# Antibody mutations at the surface of a MoaD/ThiS family protein

A glutamate on a short helix marks this site on a MoaD/ThiS family protein from Thermoprotei. Both chains of the starting antibody Fv converge on it, and several loops also surround a nearby tryptophan. Every structure and binding outcome described here is a computational prediction, not a measurement.

Target: MRVCIKFLGNLAELLGSEVCLELSRCSSIAEVMWSLIKEKNVPVVPEHLIFLSGGKSVSPEDSICRFNELYVIRTLQGG

Starting design: VH: QVQLVQSGAEVKKPGSSVKVSCKVSGGTFSDYATNWVRQAPGQGLEWMGRILPILGRINYAQKFQGRVTITADESTSTAYMELSSLRSEDTAVYYCARSNDILGMGIWGQGTMVTVSS VL: DIQMTQSPSSLSASVGDRVTITCQASQDSVYLLNWYQHKPGKAPNLLISDTTKLQTGVPSRFSGSGSGTHFTFTISSLQPEDIATYYCQHIRFFKSATFGQGTKLEIK

This is the structural model for those sequences.
Amino acid sequence: MRVCIKFLGNLAELLGSEVCLELSRCSSIAEVMWSLIKEKNVPVVPEHLIFLSGGKSVSPEDSICRFNELYVIRTLQGG
Amino acid sequence: QVQLVQSGAEVKKPGSSVKVSCKVSGGTFSDYATNWVRQAPGQGLEWMGRILPILGRINYAQKFQGRVTITADESTSTAYMELSSLRSEDTAVYYCARSNDILGMGIWGQGTMVTVSS
Amino acid sequence: DIQMTQSPSSLSASVGDRVTITCQASQDSVYLLNWYQHKPGKAPNLLISDTTKLQTGVPSRFSGSGSGTHFTFTISSLQPEDIATYYCQHIRFFKSATFGQGTKLEIK
Repeated sequence: MRVCIKFLGNLAELLGSEVCLELSRCSSIAEVMWSLIKEKNVPVVPEHLIFLSGGKSVSPEDSICRFNELYVIRTLQGG
Repeated sequence: QVQLVQSGAEVKKPGSSVKVSCKVSGGTFSDYATNWVRQAPGQGLEWMGRILPILGRINYAQKFQGRVTITADESTSTAYMELSSLRSEDTAVYYCARSNDILGMGIWGQGTMVTVSS
Repeated sequence: DIQMTQSPSSLSASVGDRVTITCQASQDSVYLLNWYQHKPGKAPNLLISDTTKLQTGVPSRFSGSGSGTHFTFTISSLQPEDIATYYCQHIRFFKSATFGQGTKLEIK
């Protein structure tokens, strides 16, 4: 299962503007984001993230596979 | 240095409510989650819920859903936990605790003893 | 909410012993696993965050390991000041921060 995530603002500087992942299962947005944060070893607190699809906020507990387009922003600049 | 200072001990009757405050000083308030944790005599730690003020994110433990209300006042850098319909088993020390930069509860208030007795 | 089960509930050990405490999650959705020391009359003290990361000022005899649903906390050589109750804590981002039931550690 291939999913692509677009990072906006200063998150793009930390993670890149887009990351595409091959997933063995359709995990929640929260699970995928935590895995990515740990893999990239970046100083990002998941609970400060906002997830957007179709111009609206989406729940981080939703399956990431429910969205053809997922944008992520961070409300805080490292504190 | 960040400090969490809680309101004083309270004695309450069954069926009433208690509201404990937690004032954050020496650092920012809105950017960090404030957690509420209690310990009844002879029992373990129980997480009750948390609030992240900057996003208005509030989560409650299932056990306390419907009885606990957690709020924040950003103008005073103070979080509140209100527990309603008190019973004798709600007798406990109530702590506020703040997430640190690495996602643990590294900073704790001094605790507030709440005694529920007839 | 995720259930966290600690083993054992209590234990007695001698100074210098290696002590191991385990924590089992009910589901493989643990995002962050922490360990706390709690002494009577004091606030809990965070020892280890994110499975293995010792907090500043915590002695190196304390360590943590594990993944998935199984986690361990170890004191390599028990000291008298280590008498306390120890708790694991599971943090599920955006949801919960559940404590295990605790392990009371006593000196023989």

Antibody residues are labelled HC (heavy chain) or LC (light chain), and unlabelled residues belong to the target. Numbering is sequential along each chain.

Initially, HC Arg50 forms a salt bridge with Glu47, while HC Arg57 hydrogen-bonds to the backbone of Glu47 and Leu49. LC Phe94 lies against Ala30, Pro46, Glu47, Phe51 and Pro60. CDR-L1 covers Trp34, and LC Asp50 pairs with Lys38. Each mutant is made from, and compared with, the best design so far, called the working design.

## HC Leu52Glu + HC Leu55Trp

The HC Leu52Glu + HC Leu55Trp mutant ranks worse. Both leucines originally touch His48, and HC Leu55 also reaches Ile50 and Thr75. The mutant cannot be placed reliably, but an added acid near Glu47 or the bulky indole could be responsible.

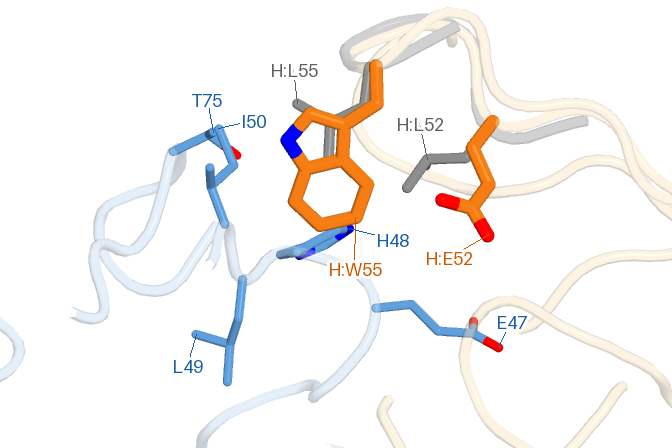
HC Leu52Glu + HC Leu55Trp overlaid on the earlier pose near Glu47, His48 and Ile50, with old side chains gray, new ones orange and target residues blue. Only one of the repeated predictions is pictured each time, with dashes for its possible hydrogen bonds; the text follows the consensus of the predictions, so the two can differ.

## HC Arg50Asn

HC Arg50Asn is predicted to impair binding. Short, neutral asparagine cannot reproduce the salt bridge to Glu47, and no dependable pose emerges. This suggests that the charge pair helps anchor the antibody.

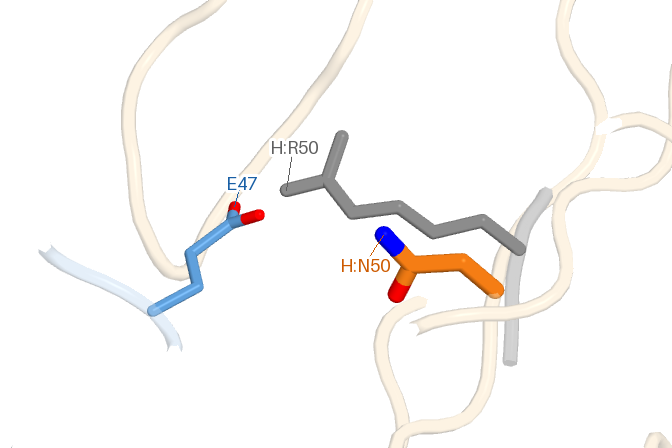
HC Arg50Asn beside Glu47.

## HC Arg50Met + LC Phe94Pro

With HC Arg50Met + LC Phe94Pro, the antibody is predicted to bind worse. It gives up both the charge facing Glu47 and the ring against Pro46, Phe51 and Pro60. Its placement is uncertain, and either loss could matter.

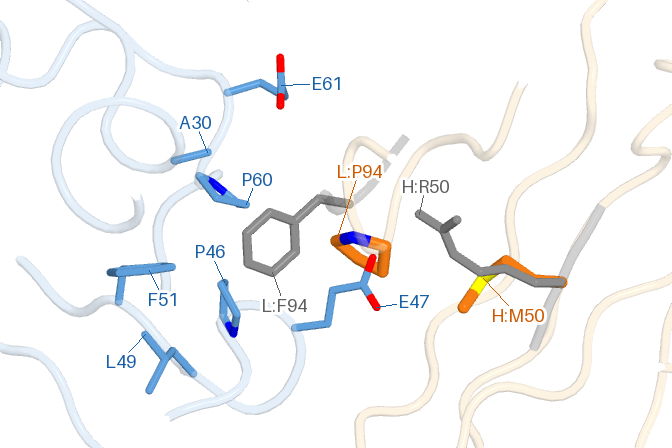
HC Arg50Met + LC Phe94Pro overlaid on the earlier pose, with Pro46, Glu47, Phe51 and Pro60.

## HC Leu55Pro + HC Arg57Tyr

HC Leu55Pro + HC Arg57Tyr ranks worse. Proline replaces a leucine resting on His48, Ile50 and Thr75, and may distort CDR-H2. Tyrosine probably cannot match arginine's hydrogen bonds to the target backbone, although the modelled complex is too uncertain to confirm this.

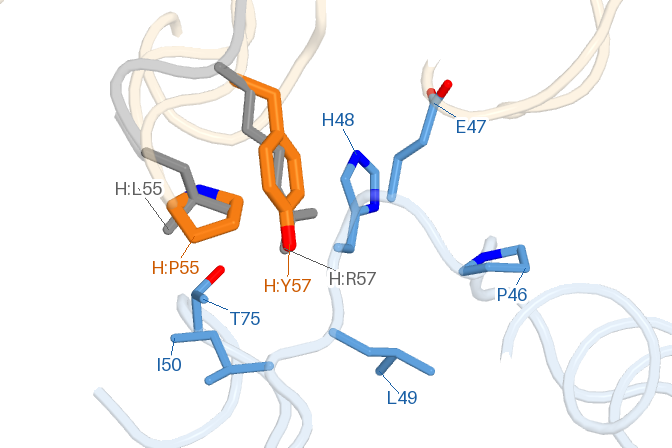
HC Leu55Pro + HC Arg57Tyr near Glu47, His48, Leu49 and Ile50.

## HC Leu55Phe + LC Tyr31Arg

Combining HC Leu55Phe + LC Tyr31Arg is predicted to impair binding. Arginine replaces the ring lying against Glu31 and Trp34, while phenylalanine adds bulk near Ile50. Either could disturb the fit, but there is no trustworthy pose to inspect.

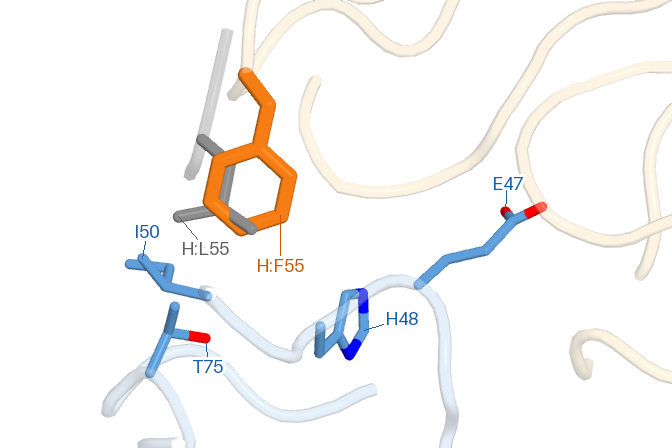
HC Leu55Phe near His48, Ile50 and Thr75.

## LC Tyr31Phe + LC Phe93Pro

LC Tyr31Phe + LC Phe93Pro ranks far better and becomes the working design. LC Phe31 keeps the packing against Glu31 and Trp34 and adds Ala30, while the backbone hydrogen bond to Trp34 passes to LC Val30. LC Pro93 touches only Pro46, whereas its predecessor also met Trp34 and Glu47.

Nearby, HC Leu103 shifts from Val45 to Pro46 and Glu47, and LC Phe94 loses its backbone hydrogen bond to Glu47. A less polar ring and a stiffer CDR-L3 may both contribute.

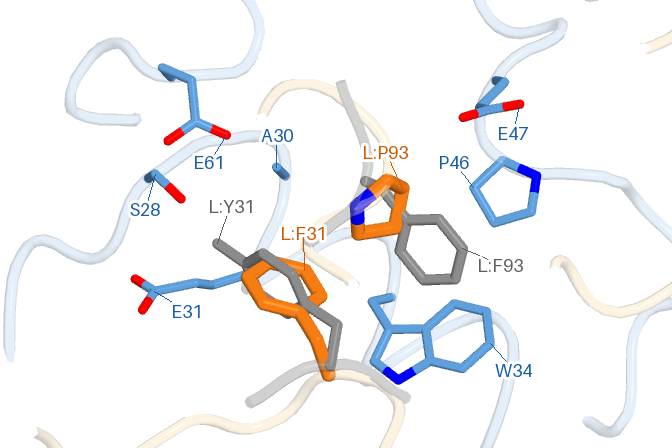
LC Tyr31Phe + LC Phe93Pro with Ala30, Glu31, Trp34 and Pro46.

## HC Arg57Asn + LC Pro93His

The HC Arg57Asn + LC Pro93His mutant is predicted to bind far worse, and its pose is unresolved. Asparagine may be too short to reach the backbone of Glu47 and Leu49, while histidine removes proline's constraint beside Pro46. Their effects cannot be separated.

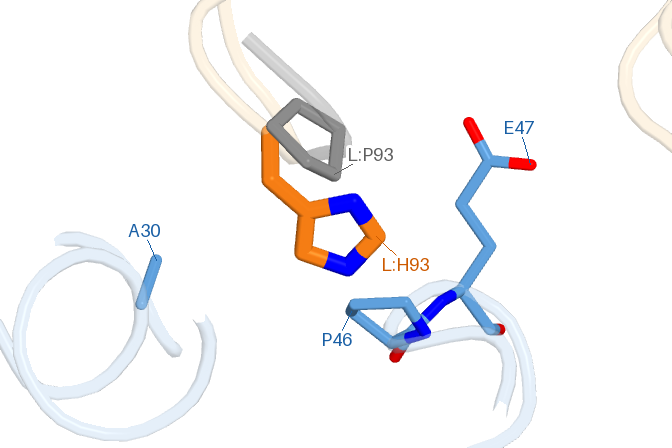
LC Pro93His near Ala30, Pro46 and Glu47.

## HC Tyr32Ala + LC Leu32Met

HC Tyr32Ala + LC Leu32Met ranks about the same and is not kept. Alanine loses only a glancing contact with Gln77, and methionine rests on Trp34 as leucine does. Both positions appear to have some latitude.

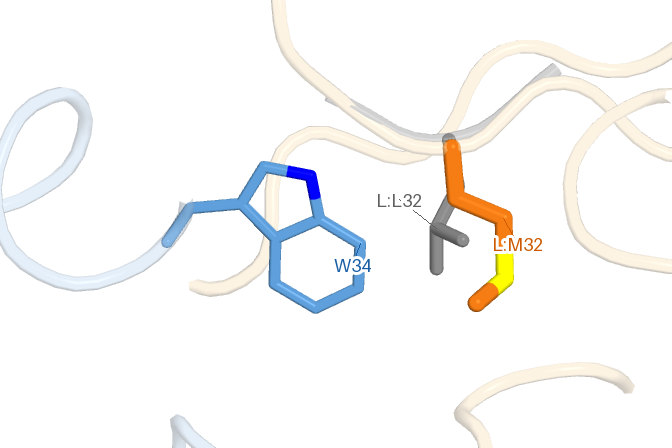
LC Leu32Met beside Trp34.

## LC Lys95Leu

LC Lys95Leu is predicted to impair binding. Leucine still touches Glu61 and adds Ala30, but LC Phe31 loses Ala30 and LC Val30 loses its hydrogen bond to Trp34. These losses, or the removal of a positive charge near Glu61, may outweigh new packing elsewhere in CDR-L3.

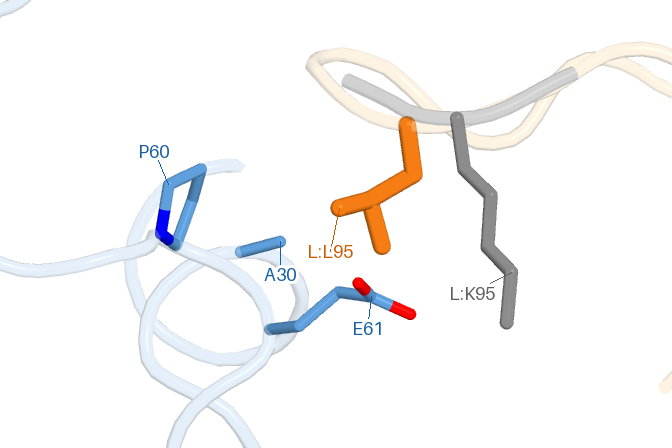
LC Lys95Leu with Ala30, Pro60 and Glu61.

## HC Asp31Glu

HC Asp31Glu leaves predicted binding essentially unchanged, so aspartate stays. Either acid touches Gln77 and hydrogen-bonds to the Gly78 backbone. The bond to His48 also persists, as suits a contact made through the antibody's main chain.

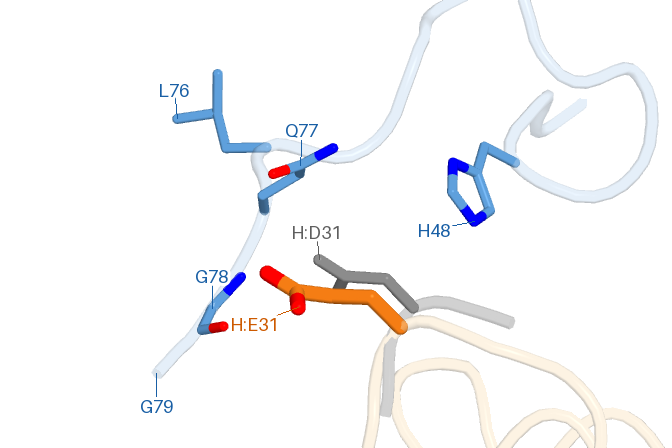
HC Asp31Glu near His48, Gln77 and Gly78.

## LC Phe31Tyr

The reversion LC Phe31Tyr ranks worse. The ring keeps Glu31 and Trp34 but leaves Ala30. Glu61 loses its salt bridge with LC Arg92 and its contact with LC Lys95, although LC Phe94 regains its hydrogen bond to Glu47. This isolates a benefit of phenylalanine, perhaps because a hydroxyl fits poorly beside nonpolar Ala30.

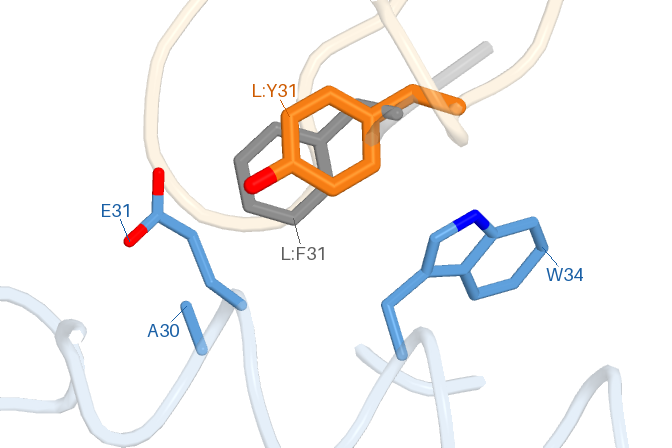
LC Phe31Tyr with Ala30, Glu31 and Trp34.

## HC Ala33Ser

HC Ala33Ser is predicted to improve binding and joins the working design. Alanine only grazes Glu47, whereas serine hydrogen-bonds to it with little added bulk. Giving this glutamate another polar partner apparently outweighs the packing lost between HC Leu52 and His48, HC Leu55 and Thr75, and HC Leu103 and Pro46.

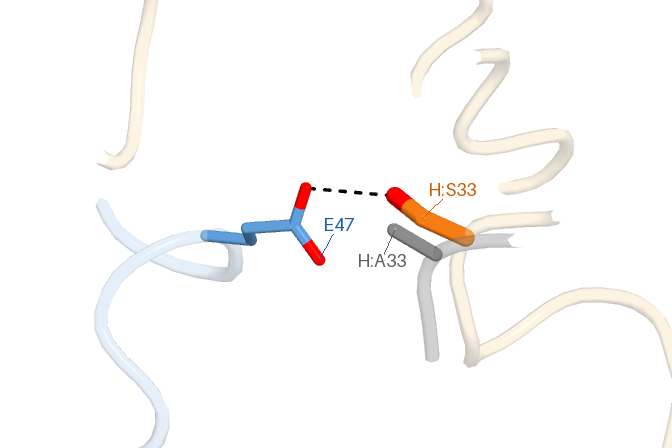
HC Ala33Ser beside Glu47.

## LC Ser29Val + LC Val30Ile

The LC Ser29Val + LC Val30Ile mutant is predicted to bind better, and both mutations are carried forward. LC Val30 by now only brushes Trp34, whereas LC Ile30 makes a backbone hydrogen bond to it and packs against Glu31. HC Leu55 regains Thr75 and LC Arg92 packs against Glu61, though LC Lys53 approaches the like-charged Lys38.

LC position 29 makes no lasting contact in either form. Isoleucine is therefore the likelier contributor, but its neighbour could influence loop shape.

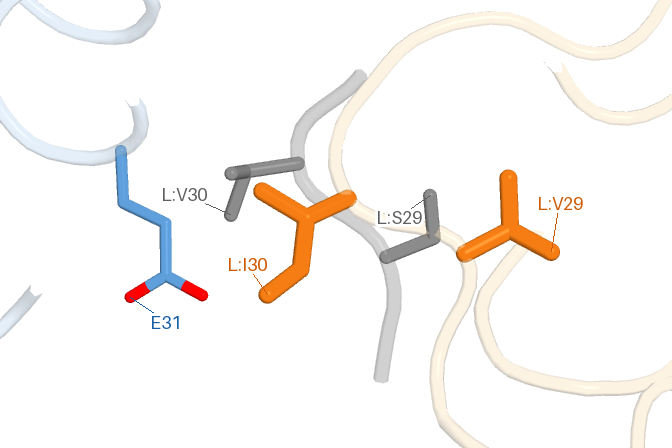
LC Ser29Val + LC Val30Ile near Glu31.

## HC Tyr32Val + HC Leu52Lys

HC Tyr32Val + HC Leu52Lys ranks far worse. Lysine touches Glu47, as leucine does, without forming a salt bridge, and valine loses the faint Gln77 contact. HC Asp31 loses its bond to His48, and LC Phe94 leaves Glu47. Since HC Ala32 seems tolerated, the lysine may be disturbing the arrangement around Glu47, though it is not tested alone.

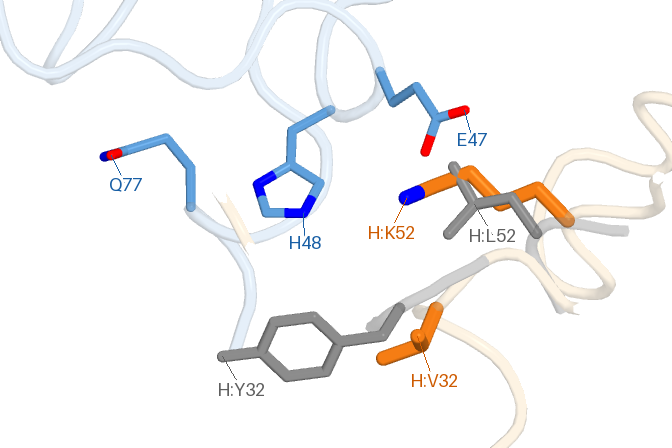
HC Tyr32Val + HC Leu52Lys with Glu47, His48 and Gln77.

## HC Leu55Val + LC Lys95Arg

Predicted binding holds level with HC Leu55Val + LC Lys95Arg, and neither mutation is adopted. Valine trades Ile50 and Thr75 for His48, while HC Ile54 picks up Thr75. Arginine preserves the positive charge against Glu61. These and other small rearrangements appear to balance out.

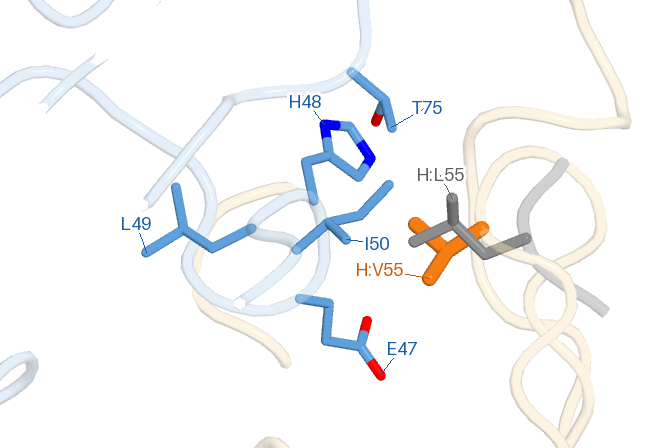
HC Leu55Val near His48, Ile50 and Thr75.

## HC Arg57His + LC Phe94Tyr

HC Arg57His + LC Phe94Tyr is predicted to impair binding greatly. Histidine has no stable target contact, so the bonds to the Glu47 and Leu49 backbone disappear. Tyrosine keeps phenylalanine's packing and adds a hydrogen bond to the Pro46 backbone. The contacts point to the missing arginine, without excluding a cost from the hydroxyl.

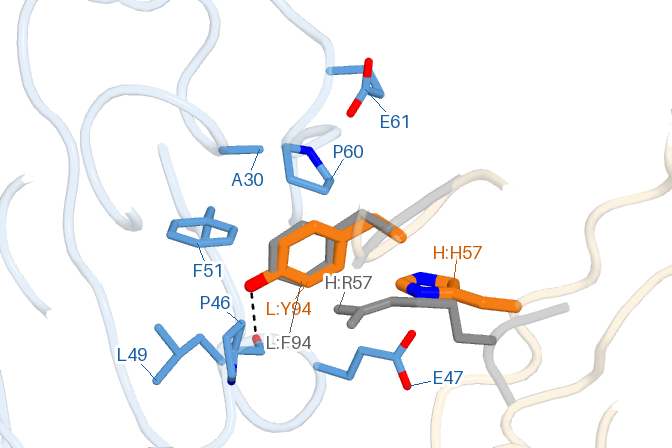
HC Arg57His + LC Phe94Tyr with Pro46, Glu47, Leu49 and Phe51.

## HC Tyr32Ser + LC Phe31Leu

With HC Tyr32Ser + LC Phe31Leu, the design ranks worse. LC Leu31 keeps Glu31 and Trp34 but misses Ala30, and takes over the backbone bond to Trp34 from LC Ile30, which also leaves Glu31. HC Ser32 lacks the marginal Gln77 contact, and HC Asp31 loses its bond to Gly78. Poorer CDR-L1 packing is plausible, but either mutation may contribute.

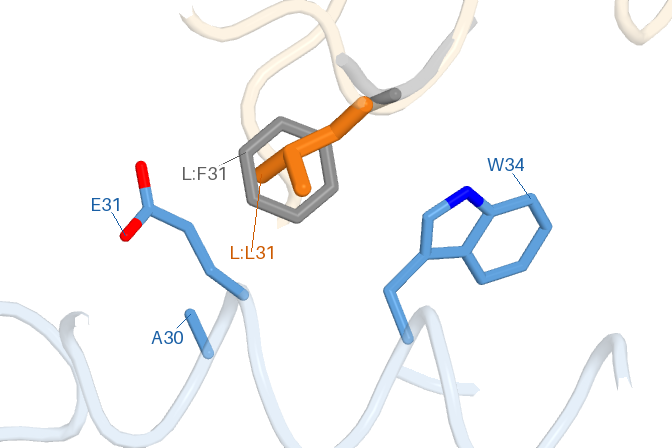
LC Phe31Leu with Ala30, Glu31 and Trp34.

## LC Phe94Leu

The LC Phe94Leu mutant is predicted to bind far worse and yields no reliable complex. Leucine is hydrophobic too, but probably cannot span the surface that the flat ring covers across Ala30, Pro46, Glu47, Phe51 and Pro60.

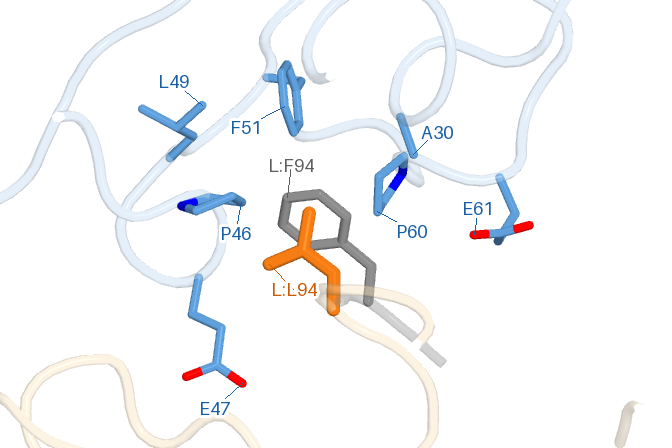
LC Phe94Leu amid Ala30, Pro46, Glu47, Phe51 and Pro60.

## The final design and the target's preferences

The best design carries HC Ala33Ser + LC Ser29Val + LC Val30Ile + LC Tyr31Phe + LC Phe93Pro. It ranks far better than the start, and its interface is modelled with confidence.

Final design: VH: QVQLVQSGAEVKKPGSSVKVSCKVSGGTFSDYSTNWVRQAPGQGLEWMGRILPILGRINYAQKFQGRVTITADESTSTAYMELSSLRSEDTAVYYCARSNDILGMGIWGQGTMVTVSS VL: DIQMTQSPSSLSASVGDRVTITCQASQDVIFLLNWYQHKPGKAPNLLISDTTKLQTGVPSRFSGSGSGTHFTFTISSLQPEDIATYYCQHIRPFKSATFGQGTKLEIK

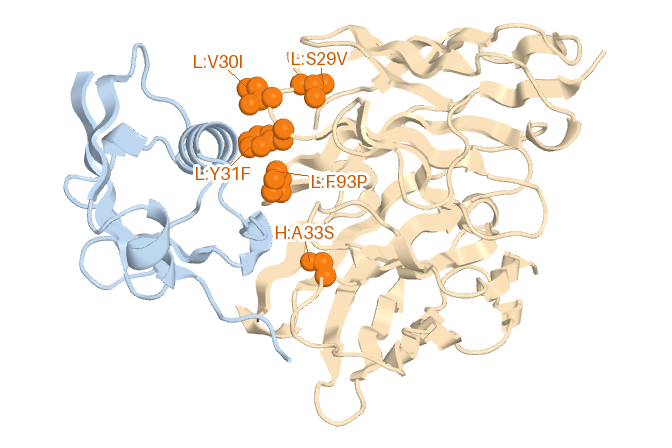
The final complex, with the target pale blue, the antibody pale orange and side chains that differ from the start as orange spheres.

The predictions favor polar partners around Glu47: HC Arg50 for the salt bridge, HC Ser33 for a hydrogen bond, and HC Arg57 for the adjoining backbone. They also favor phenylalanine at LC position 94, against Pro46, Phe51 and Pro60, and at LC position 31, against Ala30 and Trp34. LC Pro93 and LC Ile30 support this arrangement, though each enters as part of a pair. Near Glu61, LC position 95 appears to prefer a positive charge.

Conservative changes seem acceptable at HC positions 31 and 55 and LC position 32. The predictions argue against replacing either of those HC arginines, exchanging LC Phe94 for leucine or adding a hydroxyl to LC Phe31. On the evidence of double mutants only, they also discourage a charge at HC position 52 and an aromatic residue or proline at HC position 55.